User: The target is a DOMON domain-containing protein from Cyanophyceae.

Target sequence: MAKKVVGIHLVCRQRLRVEELGNGKFKSGHWKIAESSANTAQYLALHESKNQPSYKQGIIEKWERSSERPDRIIFYVKATDEQKEWVGGGTGEKGYLWSDE

Starting antibody Fv: VH: EVQLVQSGAEVKKPGSSVKVSCKASGGSLKYYAVSWVRQAPGQGLEWMGVINVFFGLTNYAQKFQGRVTITADESTSTAYMELSSLRSEDTAVYYCARSTKPLRGFDSWGQGTLVTVSS VL: NFMLTQPHSVSESPGKTVTISCTRSSGSITSSYVQWYQQRPGSAPTTVIYENKPFPSGVPDRFSGSIDSSSNSASLTISGLKTEDEADYYCQSYDFLSDTLVFGGGTKLTVL

A model of the two together, with the target as the first chain:
Amino acid sequence: MAKKVVGIHLVCRQRLRVEELGNGKFKSGHWKIAESSANTAQYLALHESKNQPSYKQGIIEKWERSSERPDRIIFYVKATDEQKEWVGGGTGEKGYLWSDE
Amino acid sequence: EVQLVQSGAEVKKPGSSVKVSCKASGGSLKYYAVSWVRQAPGQGLEWMGVINVFFGLTNYAQKFQGRVTITADESTSTAYMELSSLRSEDTAVYYCARSTKPLRGFDSWGQGTLVTVSS
Amino acid sequence: NFMLTQPHSVSESPGKTVTISCTRSSGSITSSYVQWYQQRPGSAPTTVIYENKPFPSGVPDRFSGSIDSSSNSASLTISGLKTEDEADYYCQSYDFLSDTLVFGGGTKLTVL
């Protein structure tokens, strides 16, 4: 069984790319993320840096293609309280939690 | 190609409950959301609720809150919808439908399950 | 919650073009994507428009979706009508803040 992206961790300095929508929900974009990853990812976590826990995180309820930047995605997220530690061993500003199977 | 295969038709008495199953064949529900949609004879489609299978989190249409329970067993790739306190107006075809997120369009539909409520 | 209103029925001749409307009662039609489902008699629905665009698998290019913010509506357009296009068509949208999916009332398309 091919591994799937389950969680998306992104570096977002100065706590940018969060727009509160009310009812404990926010949106975050415009991120360059593959649709296949966006489709399987269950949570989003935004970090000021890789060595800090997320400052904003939650359950992805939908995503949309950005009309301003068509190669990018906007996530719509139900905020949760549990901060996430960074995941991912690469040097980029994107980290993925993969399925164990 | 994933196929959603639902349990067979049921005839129920008023006041009873029904539980309809929806099994993904050729794929998994683990990373998907499953909605339940019903259609009374000669009527349109009516959304009942959705489950995010990964977290087991549900949202129900207000009309069905308190009567509907949607569950999933990710190990068997099967979602369930249980409707309690059945009345004659609950006679309908019940469909499951899959989406990549709880609040996105459906990419697959089950074949439907007729539930008839009669005395 | 909002409602999506569709004409009860539409008809058109083979080879012609038909447009089915879907008008949102409150809030902007542009706030969410619109889906369209086709349902032939006795069958389950199938997806023909996904997020304002033709569903990528199995849907002919003659099906298209559009949004008109001035009339607060979405439209399904079918060109080159074929008799096999006779079906009920439902639009669907959602409200992220209320966690609600909404269907239009449905439109019966007759190809004469």

Model: All structures and binding effects described here are computed predictions rather than measurements.

User: Number each chain sequentially, with H: for heavy, L: for light and no prefix for the target. What does H:K30N/L:D99Y do?

Model: It is predicted to leave binding about the same. In CDR-L3, L:D99 forms a salt bridge with K25 but sits near the like-charged E61. Tyrosine gives up both the attraction and the repulsion, which may cancel, and rests against E61. In CDR-H1, H:K30 only grazes D100, and asparagine only grazes Q42. The starting design remains the running best.

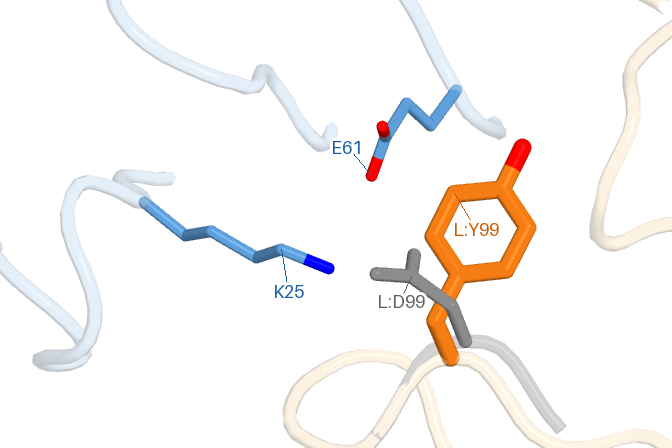
L:D99Y is shown near K25 and E61, with the old side chain gray, the new one orange and target residues blue. Here and below, any dashes link polar atoms that lie close in one sampled model; the discussion ignores those that don't recur across predictions.

User: How about H:N52H/L:L97Y?

Model: This variant is predicted to bind worse and is dropped. Histidine in CDR-H2 leans on I59, which asparagine only brushes. In CDR-L3, however, tyrosine loses L:L97's packing against L21 and its backbone hydrogen bond to N23. The antibody also shifts, taking H:Y31 off T40 and H:F54 off V6. The bulkier side chains may not fit the original pose, but neither can be blamed alone.

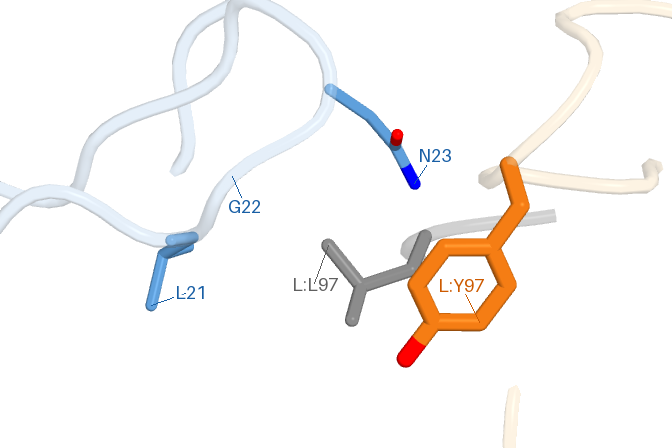
L:L97Y appears beside target residues L21, G22 and N23.

User: What happens with H:Y31Q?

Model: The change is predicted to be harmless, but offers no gain and is not kept. This CDR-H1 tyrosine lies against K4, V6 and T40. Glutamine instead hydrogen-bonds to the backbone of V5 and T40 and touches Q42, so polar contacts seem to compensate for the lost ring.

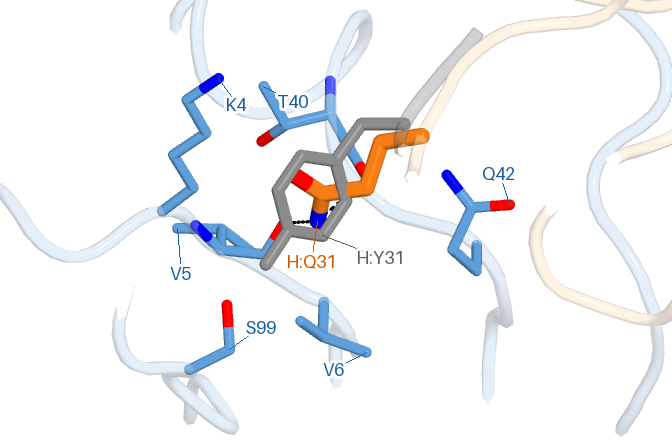
H:Y31Q is shown among target residues K4, V5, V6, T40 and Q42.

User: And H:F54Y/L:D99T?

Model: The pair is predicted to boost binding and becomes the running best. In CDR-H2, H:F54 contacts V6 and Q42, and tyrosine keeps the Q42 contact. L:T99 replaces the salt bridge to K25 with a hydrogen bond and removes the negative charge beside E61. Holding K25 without repelling E61 is a plausible advantage, one that L:Y99 lacks, though neither change is tested alone. H:R104 also gains a hydrogen bond to the W63 backbone.

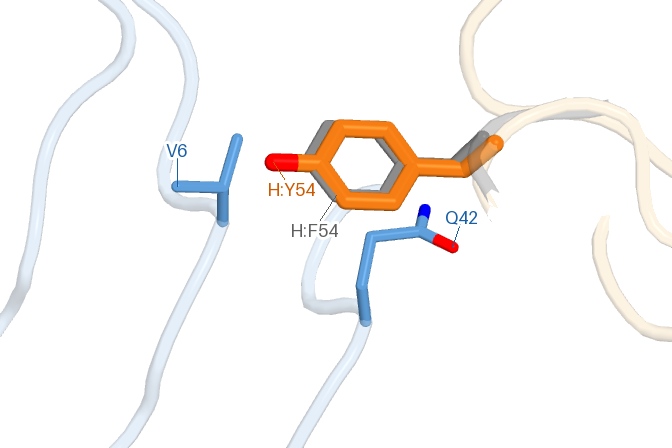
H:F54Y is drawn with target residues V6 and Q42.

User: What does L:Y94D do on that background?

Model: It is predicted to be helpful and is carried forward. In the running best, this CDR-L3 tyrosine has no lasting contact with the target. Aspartate settles against K62 and forms a salt bridge with it, which probably outweighs having the like-charged E64 nearby. Around it, L:Y33 gains a backbone hydrogen bond to E64 and L:T99 hydrogen-bonds to E61, while L:F96 loses contact with K62.

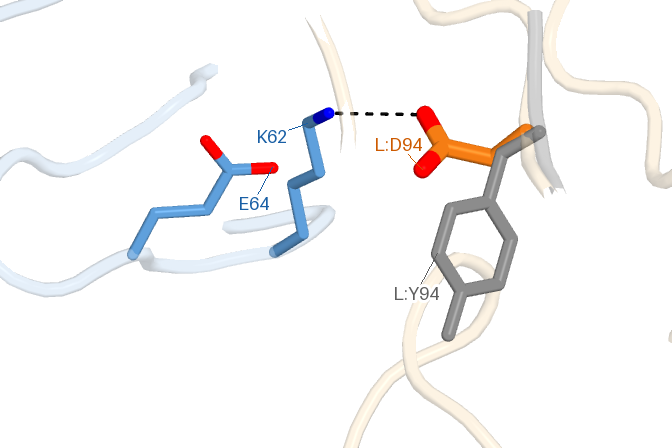
L:Y94D is shown with target residues K62 and E64.

User: How does H:K101Q/L:D94W fare?

Model: It scores below the running best and is discarded. H:K101, in CDR-H3, hydrogen-bonds to the backbone of A38, N39 and A41 at the end of a short helix, while lying along I60, E61 and K62. Glutamine keeps much of this but loses N39 and K62. Tryptophan forfeits L:D94's salt bridge and finds no stable partner. Either lost charge could account for the decline.

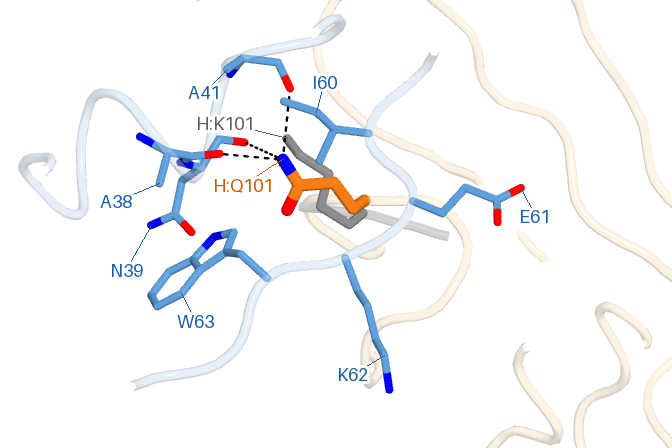
H:K101Q appears with target residues A38, N39, A41 and I60 through W63.

User: What about H:R104Q/L:S98D?

Model: Predicted binding hardly moves, so the running best stands. Like the CDR-H3 arginine, glutamine contacts K62 and W63 and hydrogen-bonds to the W63 backbone, suggesting that this role needs no positive charge. In CDR-L3, L:S98 has no consistent contact, and aspartate merely skims N23.

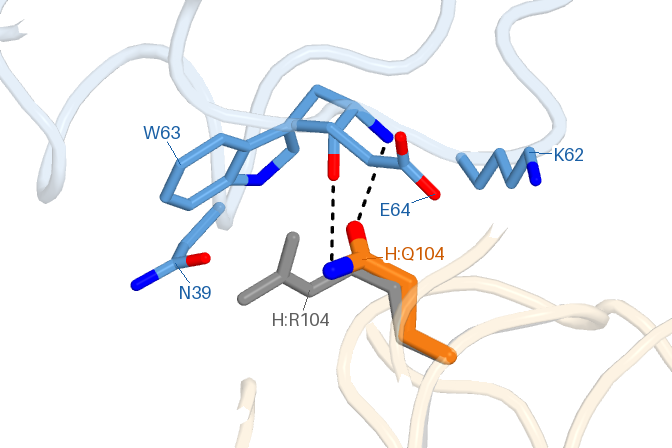
H:R104Q is shown near target residues N39, K62, W63 and E64.

User: What is the effect of L:Y33D?

Model: It scores level with the running best and is not adopted. Aspartate keeps this CDR-L1 position's packing and backbone hydrogen bond with E64, but loses tyrosine's hydrogen bond to the R65 backbone and puts a negative charge beside E64. The contacts do not explain why that costs so little.

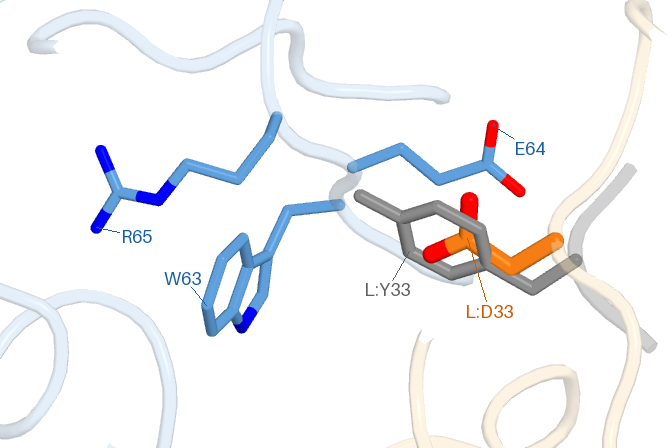
L:Y33D is drawn beside target residues W63, E64 and R65.

User: And L:L97Q?

Model: This change is predicted to be neutral, and leucine stays. Leucine rests on L21 and K25, with a backbone hydrogen bond to N23. Glutamine exchanges these for a hydrogen bond to the L21 backbone, so a hydrophobic side chain appears optional here.

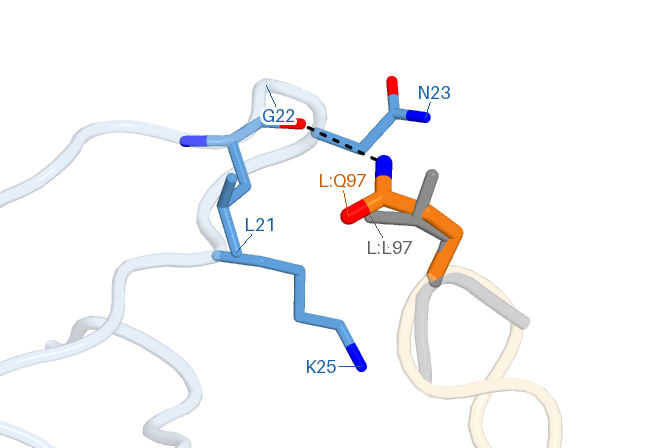
L:L97Q appears with target residues L21, G22, N23 and K25.

User: What comes of L:S32N/L:Y33F?

Model: The variant is predicted to bind about as well as the running best, which is retained. Asparagine preserves serine's hydrogen bond to K62 and adds a backbone hydrogen bond to E64. Phenylalanine lies against E64 and R65 but lacks tyrosine's hydrogen bonds to them. Gains and losses within CDR-L1 may balance.

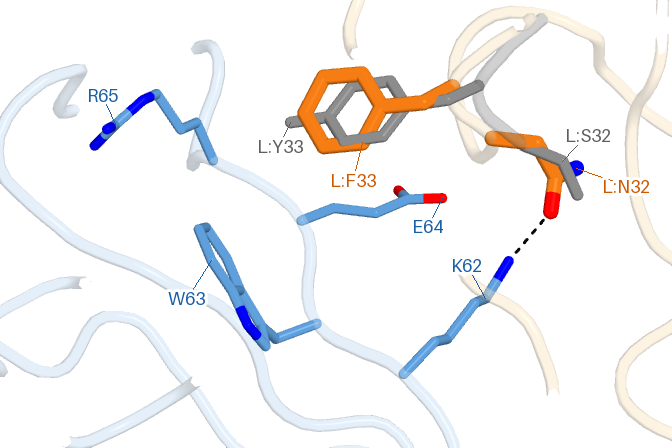
L:S32N/L:Y33F is shown along target residues K62 through R65.

User: How about L:S32G?

Model: It is predicted to be harmless, without earning a place. Glycine loses serine's hydrogen bond to K62 and makes only glancing contact with K62 and E64. The backbone of neighbouring L:S31 picks up a hydrogen bond to K62, which may compensate.

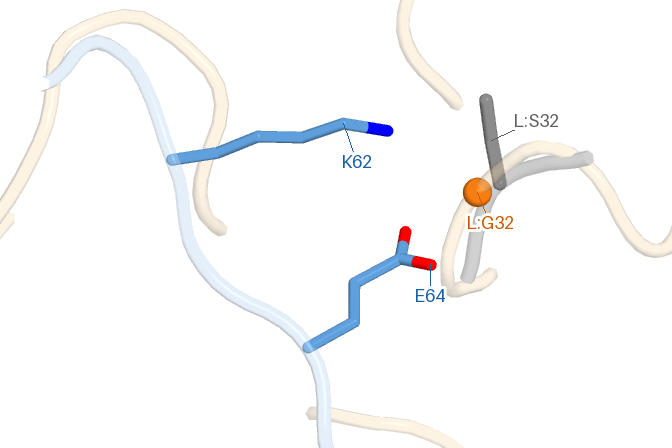
L:S32G is drawn with target residues K62 and E64.

User: What does H:F55N do?

Model: It makes little difference to predicted binding and is set aside. The CDR-H2 phenylalanine sits against Q42 and I59, which the smaller asparagine scarcely reaches. H:Y31 gains a hydrogen bond and packing with target S99, possibly offsetting the loss.

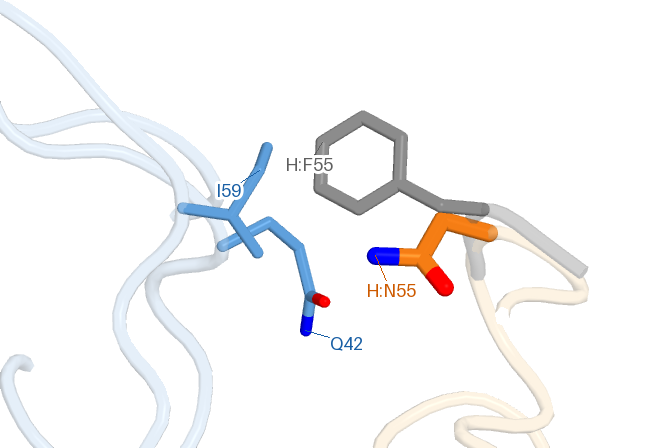
H:F55N appears beside target residues Q42 and I59.

User: And H:R104K?

Model: It scores about the same as the running best, so arginine remains. Lysine reproduces the contacts with K62 and W63, including the hydrogen bond to the W63 backbone. Together with the glutamine variant, this suggests that a long hydrogen-bond donor is enough.

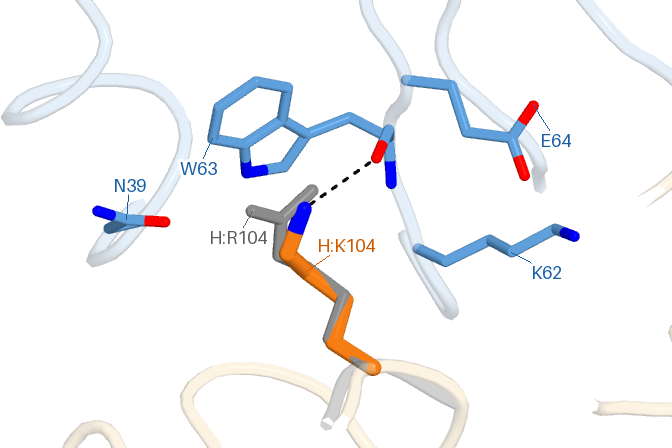
H:R104K is shown with target residues N39, K62, W63 and E64.

User: What happens with H:P102S?

Model: Binding is predicted to stay much as it is, and the change is not kept. The CDR-H3 proline presses against E61, whereas serine hardly meets it. That packing seems to contribute little.

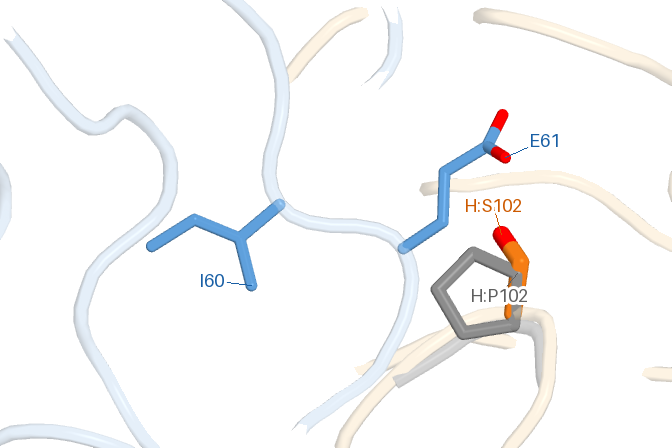
H:P102S is drawn next to target residues I60 and E61.

User: How does H:K101R fare?

Model: It is predicted to diminish binding, so lysine stays. Arginine still lies along I60, E61 and K62, keeps the hydrogen bond to the A41 backbone and adds one to Q42, but loses those to the A38 and N39 backbone. Since the charge is unchanged, shape probably matters: lysine's compact ammonium group seems to fit the carbonyls at the helix end better than a broad, flat guanidinium group. Glutamine at this position also loses N39.

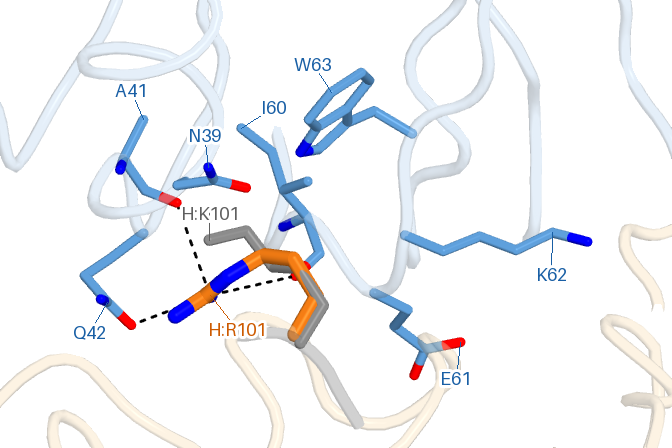
H:K101R appears among target residues N39, A41, Q42 and I60 through W63.

User: Which design is best overall?

Model: The one carrying H:F54Y/L:Y94D/L:D99T. It is predicted to bind far better than the starting design, and its interface is modelled with confidence.

Final sequence: VH: EVQLVQSGAEVKKPGSSVKVSCKASGGSLKYYAVSWVRQAPGQGLEWMGVINVYFGLTNYAQKFQGRVTITADESTSTAYMELSSLRSEDTAVYYCARSTKPLRGFDSWGQGTLVTVSS VL: NFMLTQPHSVSESPGKTVTISCTRSSGSITSSYVQWYQQRPGSAPTTVIYENKPFPSGVPDRFSGSIDSSSNSASLTISGLKTEDEADYYCQSDDFLSTTLVFGGGTKLTVL

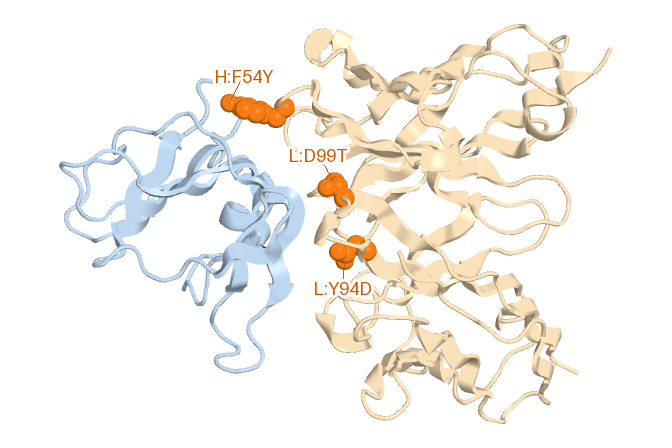
The whole final complex is shown with the target pale blue, the binder pale orange and side chains that differ from the start as orange spheres.

User: What does this target want from a binder?

Model: The predictions favor a binder that grips the strand around E61 and K62 and the nearby helix end. The clearest preferences are lysine at H:101, donating hydrogen bonds to the backbone of A38, N39 and A41, and aspartate at L:94, pairing with K62. A small, neutral hydrogen-bonding residue at L:99, between K25 and E61, is favored together with tyrosine at H:54, against V6 and Q42, though their shares are unresolved.

H:T100 hydrogen-bonds to N39, H:L103 pairs backbone to backbone with E61, and the L:F96 ring covers L21, Y76 and V77. These look central, but no variant tests them. H:31, H:55, H:102, L:32 and L:33 tolerate the substitutions tried, L:97 accepts glutamine, and H:104 accepts other long donors.

The predictions argue against arginine at H:101, against removing the H:K101 and L:D94 charges together, and against adding bulky rings at both H:52 and L:97.